# A nanobody against a helix-and-loop patch of a GAF domain

Let's begin with the surface the binder covered: a mostly helical patch with a short loop alongside, mixing charged and nonpolar side chains. It belonged to an NLP1-9 GAF domain-containing protein from Planctomycetota, and the sequence may represent just one domain.

Here is the target: MDSAKMLSTMEGICNQHGWHLGVFYLLEDDRLNCAGQETCIKNPHLRAYQEECKKYKFKKGVGVPGRVWQNQNYEWVNNVQNLDVSEYPRAAPAKTMGIKASLGVPYKQDGNFMGVMEFFNINKVECDSAMVQDIMKKCGG

And here is the starting nanobody: QVQLQESGGGLVQAGGSLRLSCAASGSLSSDYSMGWYRQAPGKQREFVAISHDGFTYDAGSVKGRFTISRDNAKNTVYLQMNSLEPEDTAVYYCNVFEGFRDYWGQGTQVTVSA

Co-folded model of the target and the binder:
């Protein structure tokens, strides 16, 4: 995977659409894994949430990243604090750090699924289909 | 260009305390985080604590023993380390995160003897 292109895509989406944090879950074997420094942080205190994300490895169908992987389609959550741990394994750190809106999208390079981009906002944000279509296109959809 | 100067490391006996300081200088915006990471020999660098705009957060491994604080007027972050254990032995790195970029200090050695 071209990590520089992935990061540039994430940074562009955060800037254009006002997301506070972007993270990437790379598909490695049968897990989605958030490793390394490939992240976009528009709100500096959300570095702590990015660090917590490194502790989670998602199987297909588990959490937002796992469901996006399984369905090969986006998942929008207006407020993740309304979800329990079975739906959102990161519920506790998300609550501590004020994470509300979440968008997960499949990320592809040259038609190959590489993993899941996630975007977060500390405000509740209603789903905007035009924004989602633009983000999906930028992520190779 | 951002420059970070850590201080306050050293040798301390288990159960003891140390206070680390890190001053940031250079071209910084008004919106950046300051924090601490550490790296023990043969291990990957691990997150310790972060401070931004009154928000603080510390890793579970140090929760209750370490306290991060910040003096914004001096662009300086502190790490108060209490109840130190030999497993806290590491090089401690100051971090500034600003505008999608990490800036790192050279590190300060903390050694905790039994």

Every structure and binding outcome you will meet was predicted by computer, and none was measured. Numbering runs sequentially along each chain, with no antibody scheme.

At the outset, the binder's CDR2 lay along the target's helix from Pro44 to Glu52, and its CDR3 reached the loop around Ile41. Binder Tyr37 hydrogen-bonded to the target's Arg47 and Glu51, with binder Phe47 also against Glu51. Each design changed the best design so far and was compared with it.

## Around the target's Pro44 and the neighbouring loop

The first design was Tyr32Asp/Phe100Leu. In the binder's CDR1, Tyr32 grazed the target's Pro44, while Phe100 in CDR3 rested against the target's Cys40, Ile41 and Lys42. When these changes were introduced, predicted binding was greatly weakened. No reliable pose emerged, so we had no new contacts to inspect. Losing two aromatic rings and adding a charge near a proline may have been costly, but the pair could not be separated.

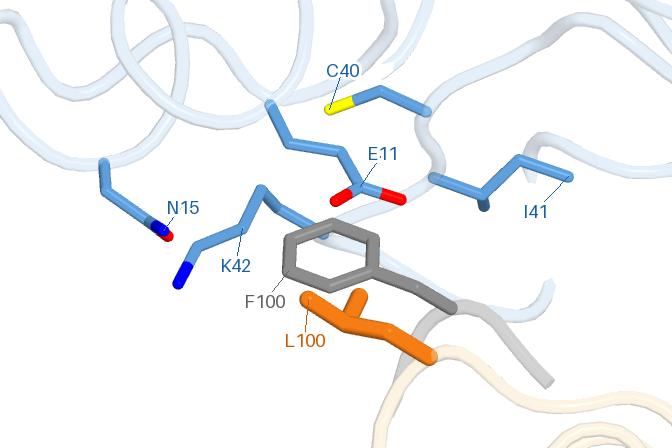
Phe100Leu laid onto the earlier pose near the target's Cys40, Ile41 and Lys42, with the old side chain gray, the new one orange and target residues blue. The close-ups each come from a single predicted structure, whose polar contacts are dashed; the text follows the consensus of the predictions, so the two can differ.

Next came Ser33Ala, at a CDR1 serine that sat against the target's Pro44. The computed verdict was a gain, and this became the best design so far. Alanine touched the same proline. A methyl group plausibly suited that nonpolar ring better than a hydroxyl with no partner on the target.

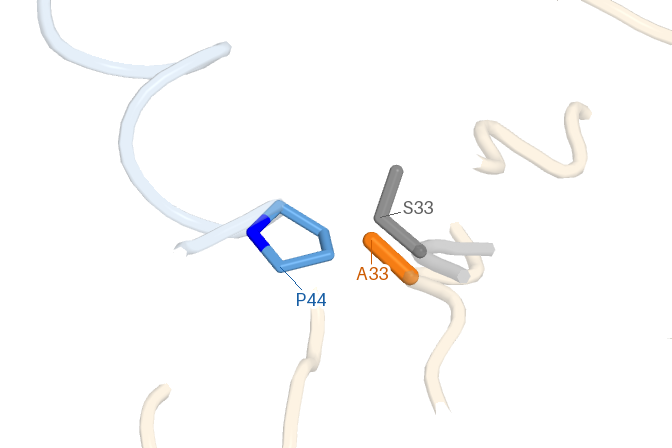
Ser33Ala beside the target's Pro44.

Then we had His52Tyr/Phe100Asn. His52 in CDR2 lay against the target's Pro44 and His45 and hydrogen-bonded to His45; Phe100 by now only brushed the target's Glu11 and residues 39 to 41. Once both changes were made, the binder was predicted to grip more tightly, and both were kept. Tyr52 preserved the packing without the hydrogen bond, and Ala33 eased away from Pro44. Asn100 bonded to the backbone of the target's Ile41. An amide suits exposed backbone, though the tyrosine may have contributed too.

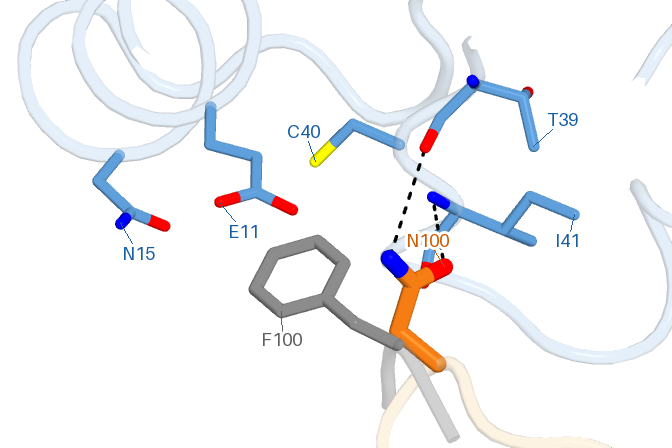
Phe100Asn near the target's Glu11, Thr39, Cys40 and Ile41.

## Along the target's central helix

Now consider Phe55Trp/Asn95Gly/Phe97Leu. Phe55 in CDR2 leaned on the target's His45 and Met97. In CDR3, Asn95 had no lasting contact, and Phe97 covered the target's Ile41, Pro44 and Arg47. With these three introduced, modelled binding fell sharply. Trp55 added the target's Ala48, but Leu97 held only Arg47, and Asn100 lost its backbone bond. Gly95 touched nothing and perhaps loosened CDR3, although no single change could be blamed.

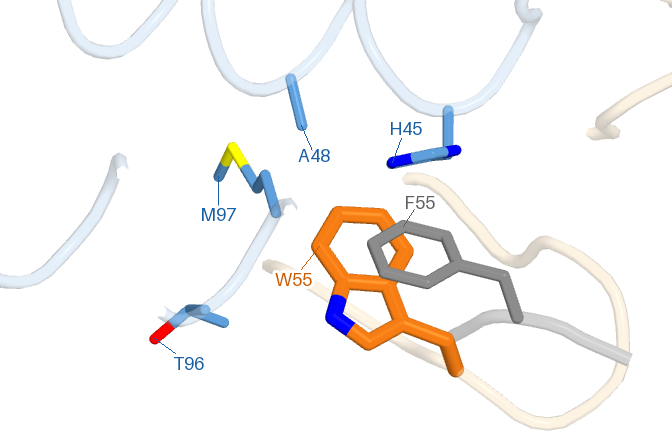
Phe55Trp with the target's His45, Ala48, Thr96 and Met97.

Ile50Arg/Tyr57Trp/Phe97Tyr followed. Ile50 in CDR2 rested on the target's Arg47, which Phe97 also touched along with Ile41 and Pro44. Tyr57, also in CDR2, met the target's Ala48, Glu52, Thr96 and Met97 and hydrogen-bonded to Glu52. The predicted verdict was a heavy loss, with no trustworthy pose. Arginine would have brought a positive charge up to Arg47, and tryptophan lacks tyrosine's bonding hydroxyl. Either is a reasonable suspect, and the extra hydroxyl at 97 could not be cleared.

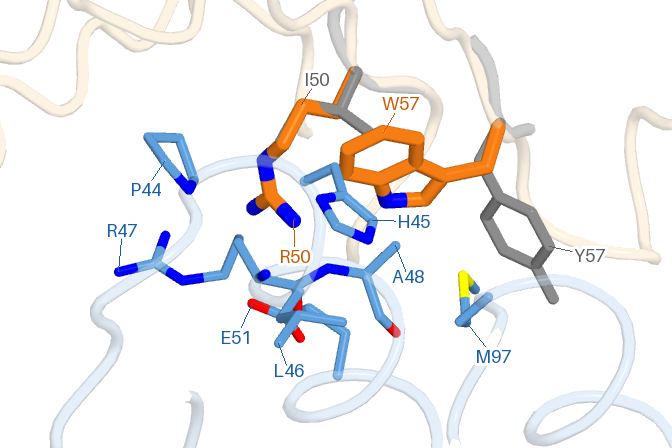
Tyr57Trp and Ile50Arg laid onto the earlier pose near the target's Arg47, Ala48, Glu51 and Met97.

Asp53Glu lengthened a CDR2 side chain that had no steady partner on the target. Once it was made, the expected grip was about the same, and the change was set aside. Glutamate found no partner either, so the same charge on a longer arm apparently mattered little.

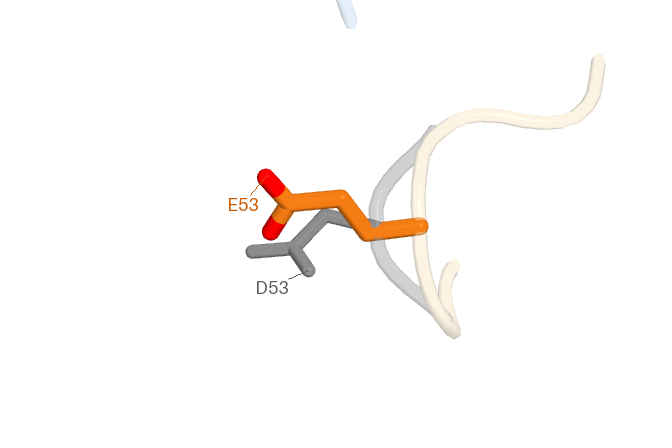
Asp53Glu, with no target residue near enough to draw.

Asp53Glu/Thr56Arg/Phe97Leu combined two CDR2 positions that stood clear of the target with the ring covering its Ile41, Pro44 and Arg47. When the three were introduced, predicted binding improved, and all were carried forward. Glu53 and Arg56 made no steady contact. Leu97 kept all three partners, while Asn100 gained a hydrogen bond to the target's Glu11 and packing against Cys40. Perhaps the smaller leucine let CDR3 settle closer. But remember that it had also appeared in a losing design, and Arg56 was never tested alone, so the credit belonged to the combination.

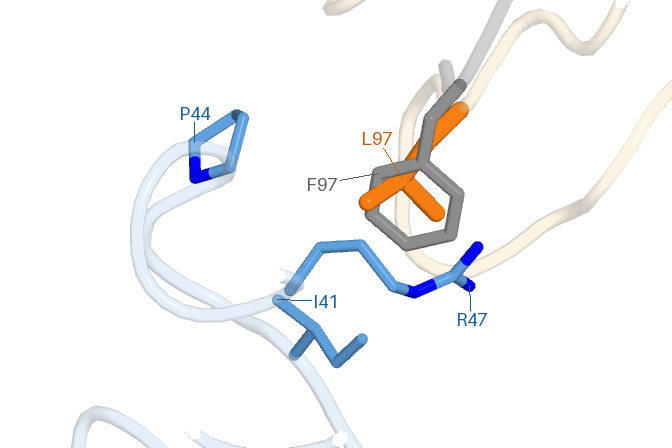
Phe97Leu against the target's Ile41, Pro44 and Arg47.

## The edges of the binder's footprint

Ser29Phe/Asp58Tyr placed aromatic rings at a CDR1 and a CDR2 position, neither in steady contact with the target. The computed verdict was neutral, and we stayed with the best design so far. Neither ring engaged the target, presumably because there was nothing within reach to pack against.

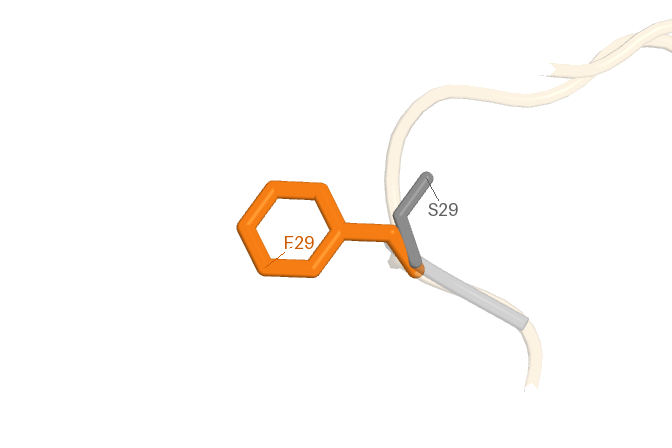
Ser29Phe, with no target residue close enough to show.

In Asp31Leu/Phe55Leu, the CDR1 aspartate had been skimming the target's Pro44, and Phe55 now lay on the target's His45 and Ala48. Once both became leucine, the binder was predicted to hold far more loosely. Leu31 made no lasting contact, and Leu55 kept only His45. Binder Phe47 picked up Ala48, while Asn100 lost Cys40. With both tryptophan and leucine at 55 appearing in large losses, phenylalanine may have been the best fit, but neither replacement came alone.

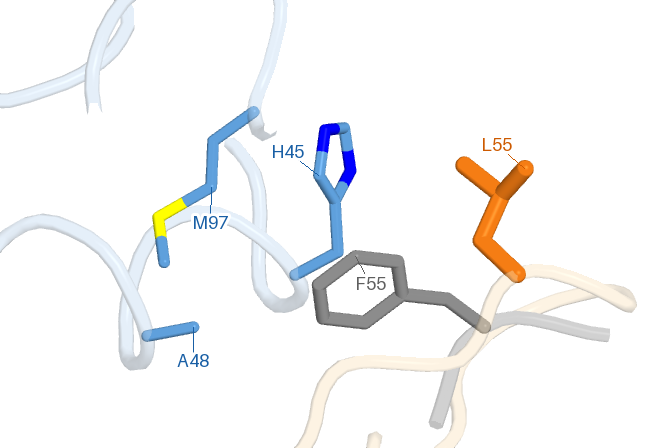
Phe55Leu near the target's His45, Ala48 and Met97.

Ser29Phe/Asp58Tyr/Gly99Ser brought back the two rings and added a serine in CDR3; none of the old residues held the target. When these were introduced, modelled binding was essentially unchanged, and none was kept. The new side chains stayed out of contact. Asn100 lost a bond it had been making to the backbone of the target's Thr39, which suggested that this particular bond was dispensable.

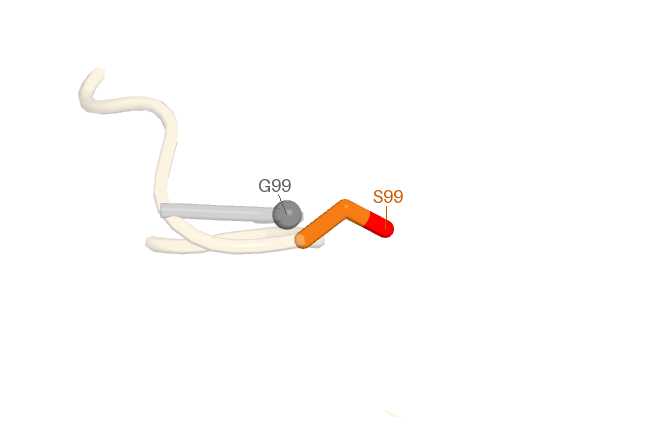
Gly99Ser, with no target residue within drawing range.

Asn95Ala trimmed a CDR3 side chain that by now lightly touched the target's Arg47. The predicted verdict was a loss. Alanine made no steady contact, binder Tyr37 lost its hydrogen bond to Arg47, and Leu97 slipped off the target's Ile41 and Pro44. I would infer that the asparagine helped position its neighbours, which would also fit the earlier design with glycine there.

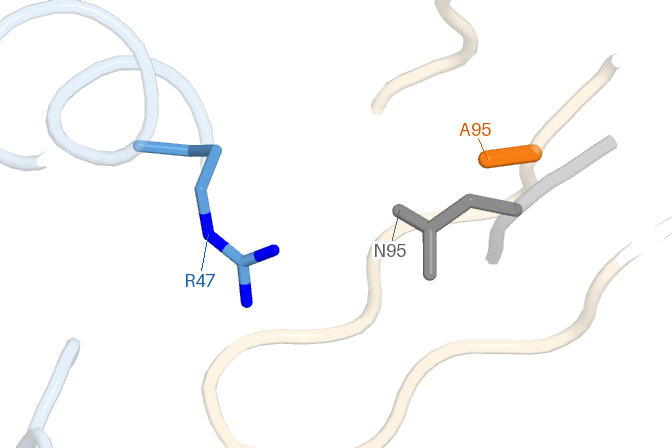
Asn95Ala near the target's Arg47.

Asp58Tyr then appeared alone, replacing an aspartate with no regular target contact. Once it was made, the computed grip stayed much as it was, and it was not adopted. Tyrosine made no contact either, consistent with the two earlier designs that contained it.

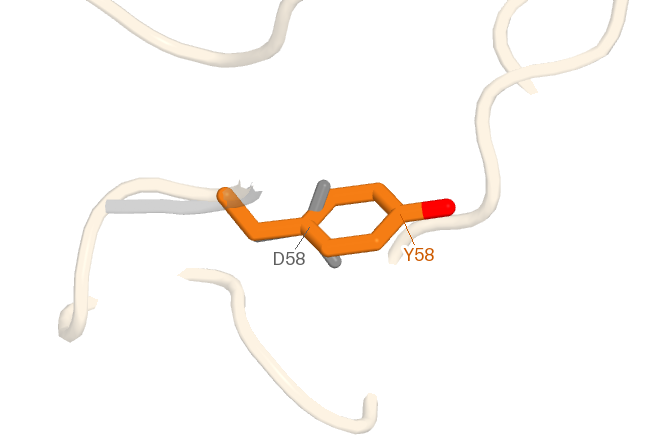
Asp58Tyr, with no target residue near enough to appear.

## CDR3 and the target's Glu11 and Arg47

That brings us to Asn100His. The asparagine hydrogen-bonded to the target's Glu11 and to the backbone of Thr39 and Ile41, and it nestled against Cys40. When histidine was introduced, predicted binding weakened. The ring packed against and hydrogen-bonded to the target's Lys42 instead. It seems that a compact amide, able to donate and accept at once, served this loop better than a bulkier polar ring.

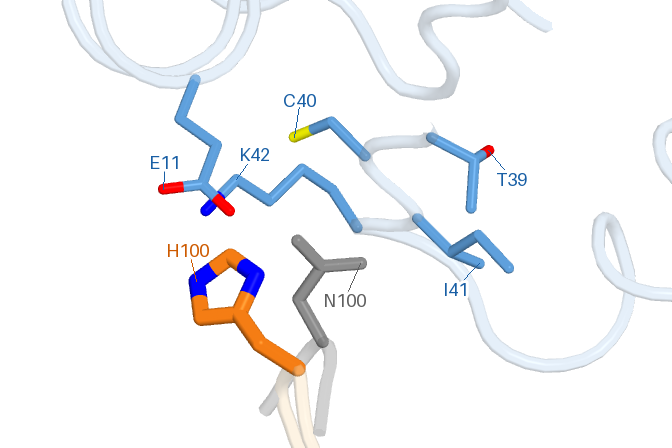
Asn100His with the target's Glu11 and the stretch from Thr39 to Lys42.

Leu97Pro altered the residue bridging the target's Ile41, Pro44 and Arg47. The modelled verdict was a large loss. Proline only grazed Pro44 and Arg47, and Asn100 lost both Cys40 and its bond to the Ile41 backbone. Proline has less reach and constrains the main chain, so it probably gave up packing and distorted CDR3 together.

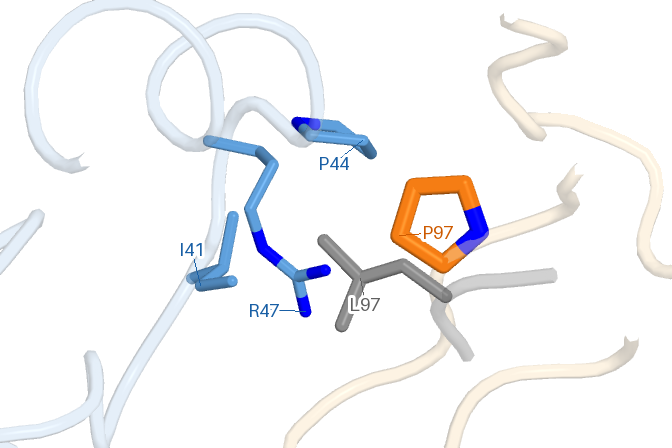
Leu97Pro beside the target's Ile41, Pro44 and Arg47.

Next door, Glu98Gln removed the charge from a residue with no steady target contact. Once it was made, the binder was expected to hold about as tightly, and the glutamate stayed. Glutamine also went without a partner. Binder Tyr37 lost its bond to the target's Arg47, suggesting that this bond alone did not explain the Asn95Ala result.

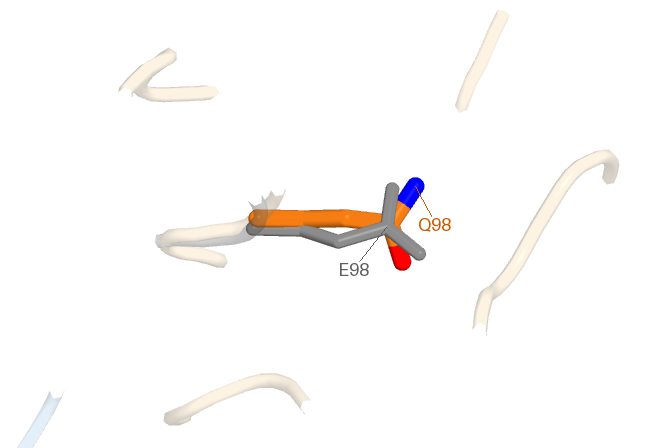
Glu98Gln, with no target residue close enough to draw.

Ala33Ser/Arg56Ile/Asn100Lys involved all three CDRs. Ala33 brushed the target's Pro44, Arg56 had no lasting contact, and Asn100 held the target's Glu11 and loop. When these changes were introduced, predicted binding dropped steeply. Ser33 still brushed Pro44, Ile56 stayed clear, and binder Asn95 gained a bond to the target's Arg47. Lys100 formed a salt bridge with Glu11 but gave up the loop. That was probably a poor trade, although undoing the helpful Ser33Ala and removing Arg56 may also have counted.

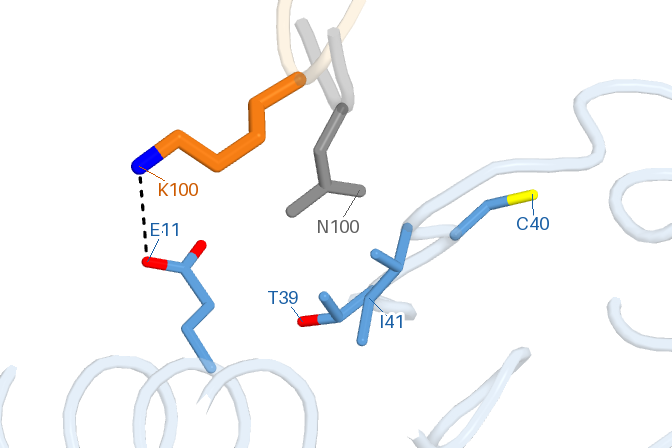
Asn100Lys near the target's Glu11, Thr39, Cys40 and Ile41.

Asp102Ala changed the CDR3 residue that formed a salt bridge with the target's Arg47. The computed verdict was a severe loss, and no dependable pose remained. Because this change came alone, it pointed directly at the aspartate, most likely as the counter-charge for an arginine surrounded by binder side chains.

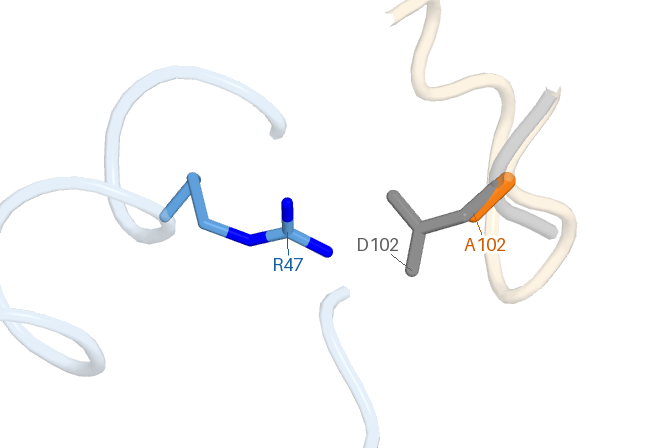
Asp102Ala laid onto the earlier pose beside the target's Arg47.

## The interface as a whole

The best design overall carried Ser33Ala/His52Tyr/Asp53Glu/Thr56Arg/Phe97Leu/Phe100Asn. It was predicted to bind far better than the starting nanobody, with moderate confidence in the modelled interface.

Here is its sequence: QVQLQESGGGLVQAGGSLRLSCAASGSLSSDYAMGWYRQAPGKQREFVAISYEGFRYDAGSVKGRFTISRDNAKNTVYLQMNSLEPEDTAVYYCNVLEGNRDYWGQGTQVTVSA

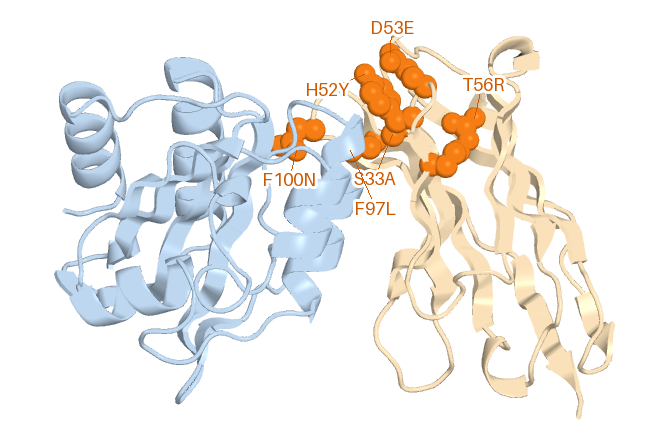
The final complex, with the target pale blue, the binder pale orange and the changed side chains as orange spheres.

So what did this target want? The predictions favored an acid at binder position 102 facing the target's Arg47, with Ile50 packed against that arginine. They favored a nonpolar side chain with some reach at 97, leucine in the best design, across the target's Ile41, Pro44 and Arg47. At 100 they favored a small amide for the target's loop backbone and Glu11. They also preferred alanine to serine at 33, and asparagine at 95, apparently as a support.

Along the helix, the favored design used aromatic rings: binder Tyr52 on the target's Pro44 and His45, Phe55 on His45 and Ala48, and Tyr57 bonded to Glu52 while reaching Thr96 and Met97. Framework Tyr37 and Phe47 covered the target's Glu51, though neither was ever varied.

The predictions argued against removing the acid at 102, putting proline at 97, shrinking 95 or using histidine at 100. More tentatively, since these came in combinations, they discouraged arginine at 50, lysine at 100 and replacing the rings at 55 and 57. Changes at 29, 53, 58, 98 and 99, none in steady contact with the target, offered no predicted benefit of their own.